# Reading a nanobody interface with a UPF0102 protein

Our starting design is a 124-residue nanobody modelled against a helix and a strand of the target, UPF0102 protein SAMN03080614_10395 from Proteinivoraceae.

Target sequence: MNKQQLAKNGEDIAAQYLQSQGLILIRKNFRCKLGEIDLILQDKETIVFCEVKTRTNLKFGDPLEAIDKKKLNKLVKLAQYYLITEKNNNPFRIDCVGIYIQGEDYFINWIKNCTL

Starting nanobody: QVQLVESGGGLVQPGGSLRLSCAASGFSISDYNMAWFRQAPGKEREGVSWLFTGLNRTTYVDSVKDRFTISRHNANNTVYLQMNMLKPEDTAIYYCAAIPRFLISKNRGKYDYWGQGTQVTVSS

In silico complex, binder last:
Amino acid sequence: MNKQQLAKNGEDIAAQYLQSQGLILIRKNFRCKLGEIDLILQDKETIVFCEVKTRTNLKFGDPLEAIDKKKLNKLVKLAQYYLITEKNNNPFRIDCVGIYIQGEDYFINWIKNCTL
Amino acid sequence: QVQLVESGGGLVQPGGSLRLSCAASGFSISDYNMAWFRQAPGKEREGVSWLFTGLNRTTYVDSVKDRFTISRHNANNTVYLQMNMLKPEDTAIYYCAAIPRFLISKNRGKYDYWGQGTQVTVSS
């Protein structure tokens, strides 16, 4: 499986997982001049912007690497741009989902509000 | 305490039907992926059907596809296995098993919680 297929599969898994938790999927793979957002969902009144990380080189139980500060700042700017463009006044948050793939098994780690 | 209790097994003729139940207590099945495994005499315990709650997906081994249906009823915290067109090779002890919803696996070695099993015998 090439890198693009692995990332796409991870994003699909994350979207299915978050929806099974009650979130509503709004958009996948939003792109603009400022960059891209993997997933945009709604958790009740809150708009959730989700970064998806897919890994095959980590063991089940290994710590998920933190989102670096630069990437996080970029995501906040993208989220604000999206909300302004959509004329959406709802509150928002940034979540992270880690997908660890080992053969036919995979592990999902969902970190809510990963800006804090 | 976490507990899984299977019921609904019995003796049935080839071509018949049974519905197995797995009543869970001590946890909500909405937080777990649920599965049925079976063990025929002299064989290793093998997977039959999986309800991946975390993905809202059901999966079956080929030998039972289109004959068996896994389902759940959240209000009574129970998972079912509807078994139709039963064959002698379906004779086994059927076990209910669970793992947290964040772990997607068909591997019996990954499952943390198990019931005691219910016997299904398909014989003329």
């Amino acid at each position: 499986m090439n890198k693009q297929q692995l990332a796409k599969n991870g994003e699909d898994i994350a979207a299915q997982y978050l929806q099974s938790q009650g979130l509503i999927l709004i958009r996948k793979n939003f792109r603009c001049k400022l960059g891209e957002i993997d997933l945009i969902l709604q958790d009740k009144e809150t708009i959730v912007f989700c970064e998806v990380k897919t890994r095959t080189n980590l063991k089940f139980g290994d710590p998920l690497e933190a989102i670096d500060k630069k990437k996080l700042n970029k995501l906040v700017k993208l989220a604000q741009y999206y909300l302004i463009t959509e004329k959406n006044n709802n509150p928002f948050r940034i979540d992270c989902v880690g997908i660890y793939i080992q053969g036919e098994d995979y592990f999902i780690n969902w970190i809510k509000n990963c800006t804090l | 305490q976490v507990q899984l209790v299977e019921s609904g097994g019995g003796l049935v003729q080839p071509g018949g039907s049974l519905r197995l139940s797995c009543a869970a207590s001590g946890f909500s099945i909405s937080d777990y992926n649920m599965a049925w495994f079976r063990q025929a005499p002299g064989k290793e315990r093998e997977g039959v059907s999986w309800l991946f709650t975390g993905l809202n997906r059901t999966t079956y081994v080929d030998s039972v596809k289109d004959r068996f249906t896994i389902s759940r009823h959240n209000a009574n915290n129970t998972v079912y296995l509807q078994m139709n067109m039963l064959k002698p090779e379906d004779t086994a002890i059927y076990y209910c098993a669970a793992i947290p919803r964040f772990l997607i696996s068909k591997n019996r070695g990954k499952y943390d919680y198990w019931g005691q099993g219910t016997q299904v015998t398909v014989s003329s």

Every structure and binding outcome here comes from computation rather than experiment. Numbering runs sequentially along each chain, not by an antibody scheme.

The binder's CDR3 loop lies along the strand. Its F102 and I104 form backbone hydrogen bonds with target I108 and Y106, respectively, its L103 rests on target F60, and its S105 hydrogen-bonds to target D105. At the helix, binder R101 hydrogen-bonds to target S20. CDR2 joins in there: its G54 backbone bonds to target S20, its L55 leans on target I13, and its R57 bonds to target Q16.

## 1. I104L, S105K, N107D

Q: Do I104L, S105K and N107D disrupt the binder's association with the target?

A: Yes, predicted association is severely disrupted. Binder I104 originally nestles against target Y106 and I108, and binder S105 bonds to target D105, while binder N107 has no steady partner. Lysine might seem suited to that aspartate, but the mutant cannot be placed reliably, so no salt bridge can be claimed.

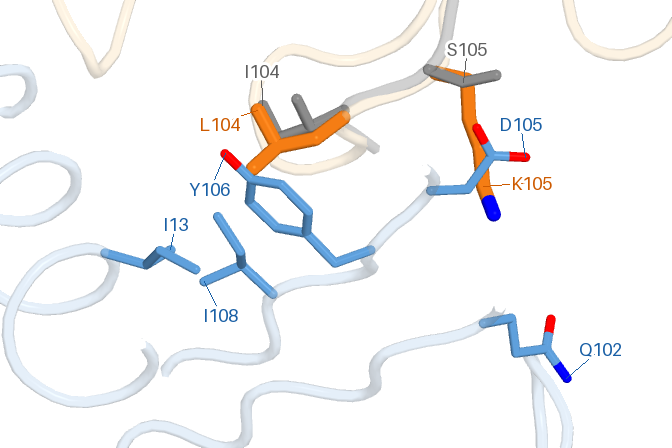
I104L and S105K overlaid on the earlier pose, with old side chains gray, new ones orange, and target residues including D105, Y106 and I108 blue. In every panel, a dashed line is a polar contact in that particular model; the discussion ignores those that don't recur across predictions.

## 2. R101Q, F102L, K110S

Q: Tell me if R101Q with F102L and K110S compromises binding.

A: Yes, predicted binding is compromised. The swaps remove a positive charge beside target S20, a ring against target Y17, F60, F107 and I108, and a lysine grazing target D105. With the new pose uncertain, any could be responsible.

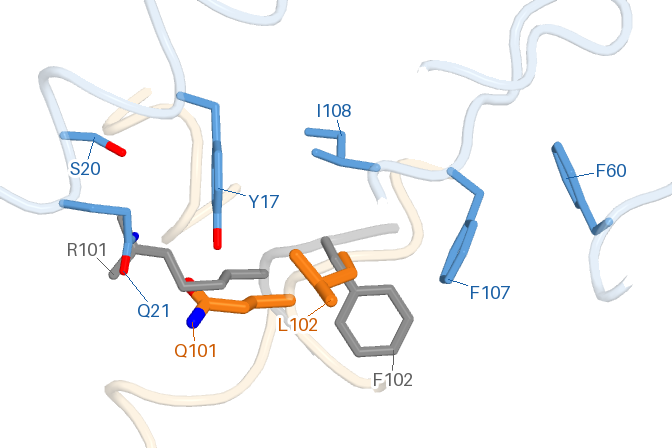
F102L and R101Q near target Y17, S20 and F60.

## 3. G54Y, L103Y

Q: Could you tell me whether the G54Y, L103Y mutant loses or gains affinity relative to the best design so far?

A: It loses much of its predicted affinity. Tyrosines replace the glycine at target S20 and the leucine on target F60. Crowding is plausible, though no dependable pose confirms it.

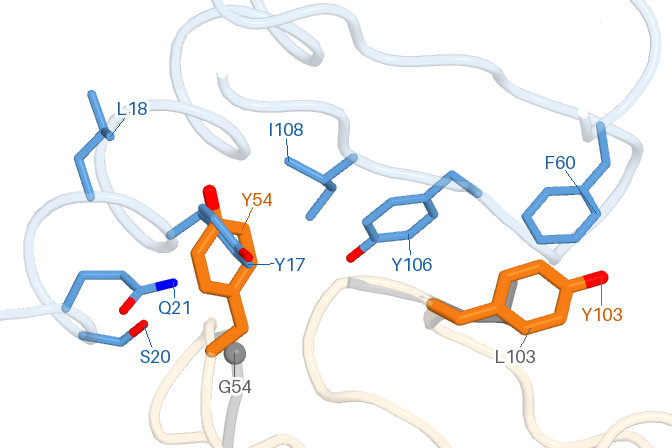
G54Y and L103Y overlaid on the earlier pose, near target S20 and F60.

## 4. G54M, R101L, I104M

Q: Do G54M, R101L and I104M disrupt association?

A: Yes, modelled association suffers badly, and the placement becomes unreliable. Leucine cannot supply arginine's side-chain hydrogen bonds to target S20, and the methionines may fit poorly beside target S20 and Y106.

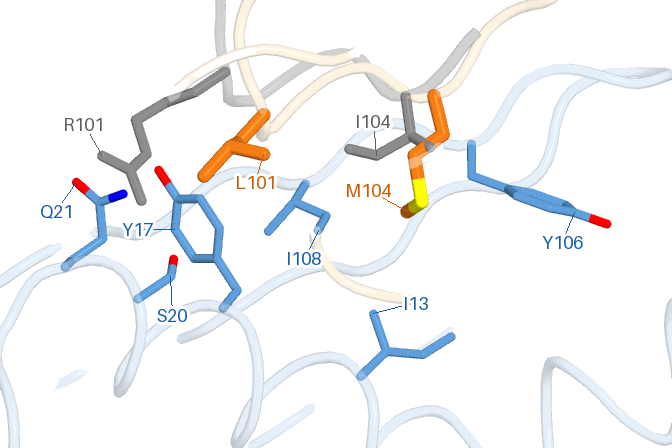
I104M and R101L with target S20, Y106 and I108.

## 5. G54A, R101K

Q: Tell me if G54A with R101K compromises binding.

A: It doesn't; it strengthens predicted binding, and both swaps carry forward. The backbone bond from binder position 54 moves from target S20 to Y17. Binder K101 retains hydrogen bonding to target S20 and now lies against target Y17, while binder L55 gains contact with target Q16. Together, the swaps may seat the binder better on the helix.

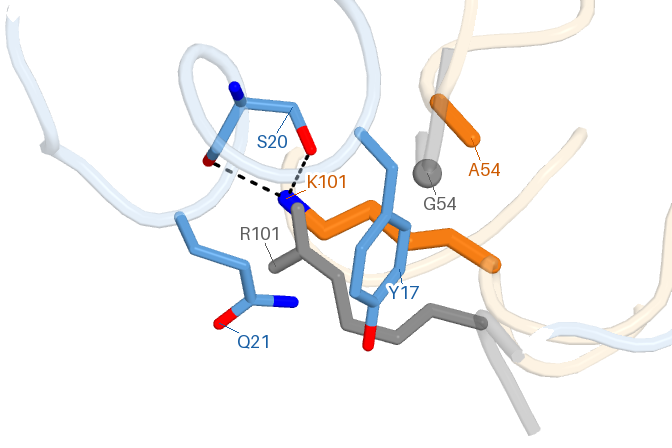
R101K and G54A beside target Y17, S20 and Q21.

## 6. F102L, I104F, S105A

Q: Does the F102L, I104F, S105A mutant lose or gain affinity?

A: It loses heavily in predicted affinity. All three swaps alter the stretch that meets target I108, Y106 and D105, and alanine lacks serine's hydrogen-bonding hydroxyl. No convincing pose emerges to separate their effects.

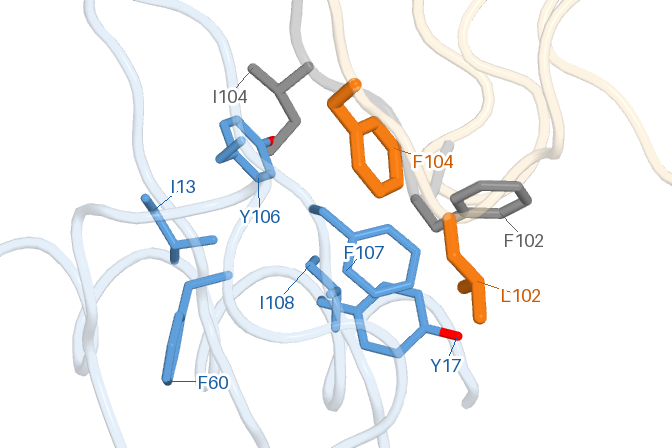
F102L and I104F near target Y17, Y106 and I108.

## 7. F102M, S105D

Q: Do F102M and S105D disrupt association with the target?

A: Yes, computed association is greatly weakened. Methionine replaces the ring on target Y17 and F60, and a negative charge replaces the serine facing target D105. Repulsion is a reasonable inference, although the mutant's position is unresolved.

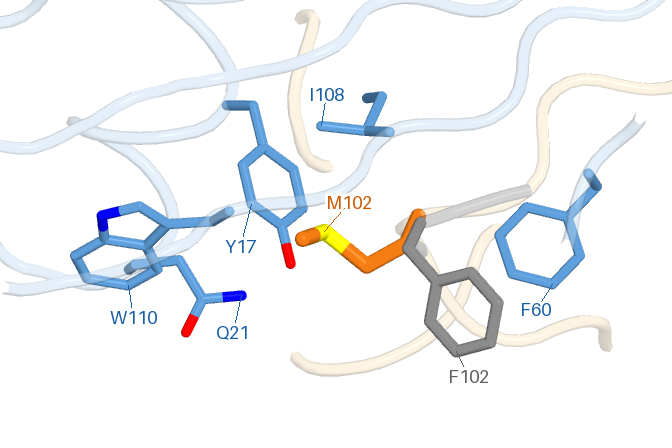
F102M overlaid on the earlier pose, near target Y17, F60 and I108.

## 8. L103A, S105H

Q: Tell me if L103A with S105H compromises binding.

A: Yes, predicted binding is badly compromised, with no trustworthy pose. Alanine shortens the leucine that currently rests on target F107, while histidine may be too bulky for serine's place beside target D105.

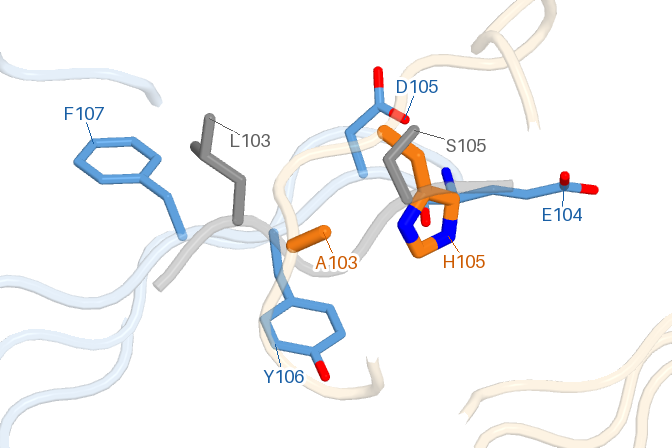
S105H and L103A beside target D105 and F107.

## 9. A54S, R57H, F102A

Q: Would you say the A54S, R57H, F102A mutant loses or gains affinity?

A: It loses a great deal of predicted affinity. The binder shifts, and none of the swapped residues keeps a steady contact. Gone are the backbone bonds to target Y17 and I108, and binder L55's packing against target Q16. Stripping binder position 102 to a methyl group may contribute.

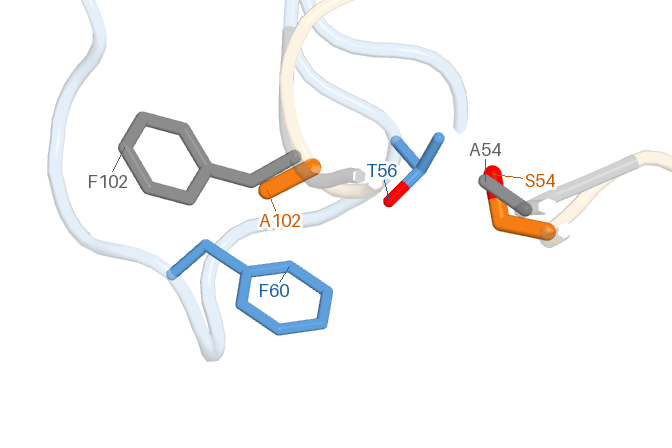
F102A and A54S with target T56 and F60, the old binder overlaid on the new pose.

## 10. I104Y, S105H

Q: Do I104Y and S105H disrupt association?

A: Yes, modelled association falls sharply. Two rings replace the smaller side chains at target Y106 and D105. They might disturb the strand pairing, but the pose is too uncertain to tell.

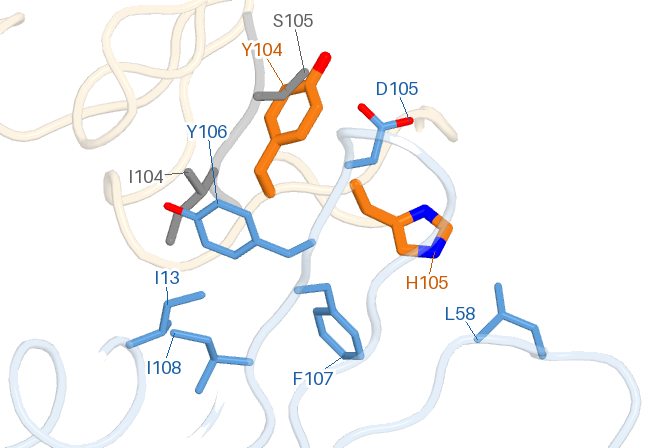
I104Y and S105H near target D105, Y106 and I108.

## 11. T53S, F102T

Q: Tell me if T53S with F102T compromises binding.

A: It doesn't; predicted binding strengthens, making this the best design so far. Binder position 53 still only brushes target S20. Binder T102 keeps the backbone bond to target I108 and contact with target Y17, but trades target F60 for F107, while binder L103 picks up target F60. Threonine's beta-branched shape favors extended backbones, which may distinguish it from leucine, methionine and alanine here, though none is tested alone.

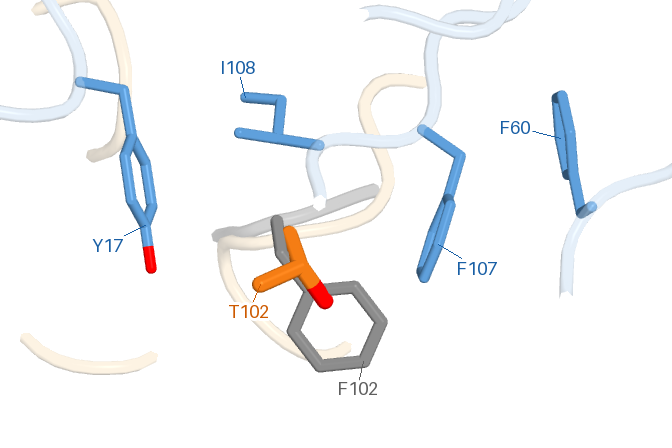
F102T among target Y17, F60, F107 and I108.

## 12. L55F, L103R

Q: Please tell me whether the L55F, L103R mutant loses or gains affinity.

A: Predicted affinity drops steeply, leaving no reliable placement. Phenylalanine may crowd leucine's spot against target I13 and Q16, and arginine brings charge to a nonpolar contact with target F60.

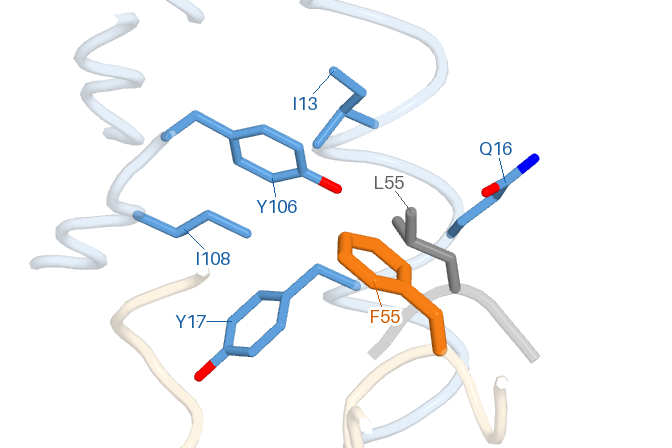
L55F near target I13, Q16 and Y17.

## 13. R57L, I104V

Q: Do R57L and I104V disrupt association?

A: Yes, predicted association is weakened. Binder V104 preserves both bonding and packing with target Y106, but binder position 57 loses its faint touch on target Q16. Binder L55 and T102 also stop packing against target Q16 and F107, respectively, suggesting a loosening beyond the swapped sites.

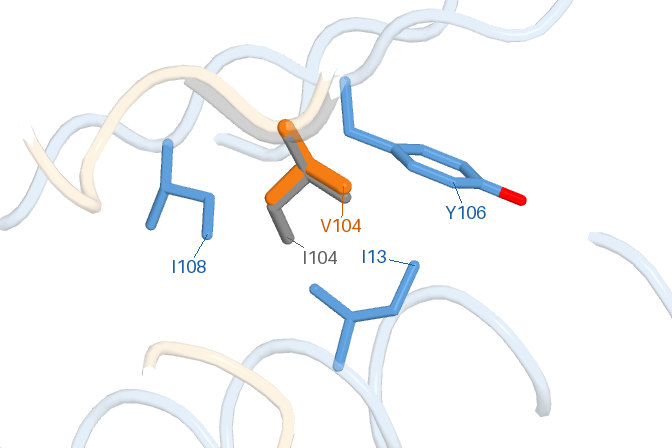
I104V beside target I13, Y106 and I108.

## 14. A54F, L55S, S105R

Q: Tell me if combining A54F, L55S and S105R compromises binding.

A: Yes, computed binding is severely compromised. Large side chains replace small ones at target Y17 and D105, and serine removes nonpolar surface facing target I13. Each could hurt, but the new contacts cannot be established.

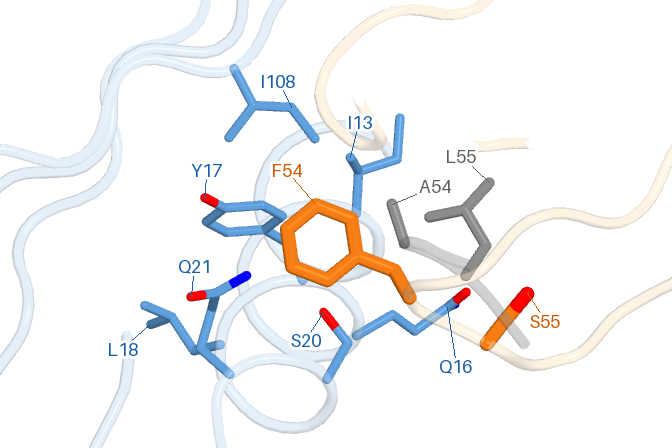
A54F and L55S overlaid on the earlier pose, near target I13, Q16 and Y17.

## 15. L55S, K101N

Q: Does the L55S, K101N mutant lose or gain affinity against the best design so far?

A: It loses predicted affinity by a wide margin. Binder S55 gives up target I13 and only grazes target Q16, while binder N101 lacks lysine's bonds to target S20. Binder A54 loses its bond to target Y17, and binder L103 leaves target F60. The shorter side chains seem unable to hold the helix.

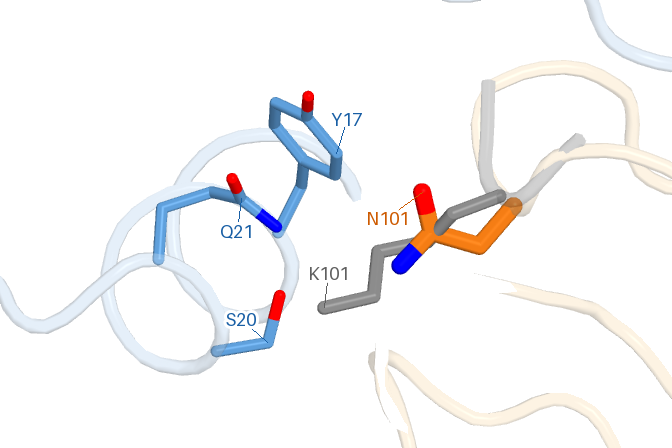
K101N beside target Y17, S20 and Q21.

## 16. S53Q, I104F

Q: Do S53Q and I104F disrupt association?

A: Yes, modelled association is strongly disrupted. Locally, things look comfortable: binder F104 keeps its bond to target Y106 and adds packing with target I108, while binder L55 reaches target Y106. But binder Q53 has no steady contact, and binder A54 loses its bond to target Y17. Binder K101 also loses its hold on that tyrosine and on the target S20 backbone. Losses at the helix apparently outweigh gains at the strand.

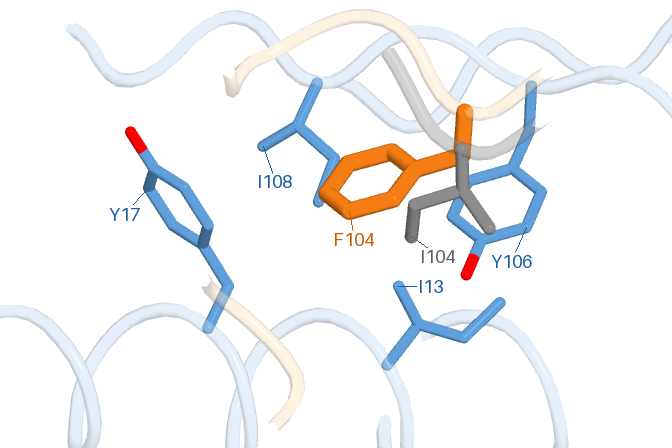
I104F among target I13, Y17, Y106 and I108.

## 17. F52W, I99V, L103V

Q: Tell me if F52W with I99V and L103V compromises binding.

A: It doesn't; it strengthens predicted binding, and all three swaps are kept. Binder V103 meets target F107 instead of F60, while binder positions 52 and 99 make no steady target contact before or after. Binder L55 loses packing with target Q16, as does binder T102 with target F107. The contacts alone do not explain the gain.

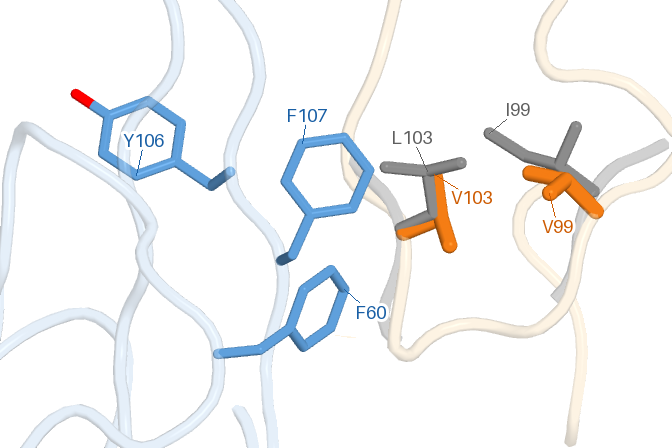
L103V and I99V with target F60, Y106 and F107.

## What this target wants

The best design overall is mutant 17, predicted to bind far better than the start. It carries F52W, T53S, G54A, I99V, R101K, F102T and L103V, and its interface is modelled with confidence.

Final sequence: QVQLVESGGGLVQPGGSLRLSCAASGFSISDYNMAWFRQAPGKEREGVSWLWSALNRTTYVDSVKDRFTISRHNANNTVYLQMNMLKPEDTAIYYCAAVPKTVISKNRGKYDYWGQGTQVTVSS

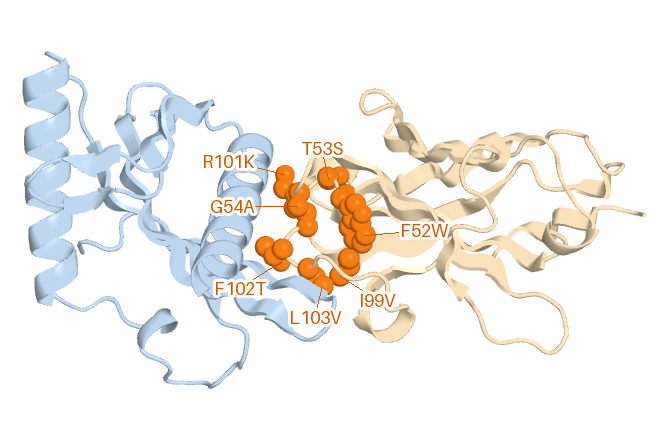
The final complex, with the target pale blue, the binder pale orange and side chains changed from the start as orange spheres.

Along the target strand, the predictions favor backbone pairing supported by compact side chains. Binder T102 and I104 bond to target I108 and Y106, with binder V103 between them on target F107. All three are beta-branched, and an aromatic ring at 102 is dispensable. Binder S105 offers a small hydrogen-bonding partner to target D105.

At the helix, they favor a small alanine at binder position 54 beside target Y17, leucine at 55 against target I13, and a long, positive hydrogen-bond donor at 101, here lysine, reaching target S20.

The predictions argue against bulk at binder position 54, neutral replacements at 101, alanine, tyrosine or arginine at 103, and the replacements tried for binder L55, I104 and S105. Because every mutant combines swaps, these preferences remain inferences. The favored binder holds helix and strand together, without giving up one to gain on the other.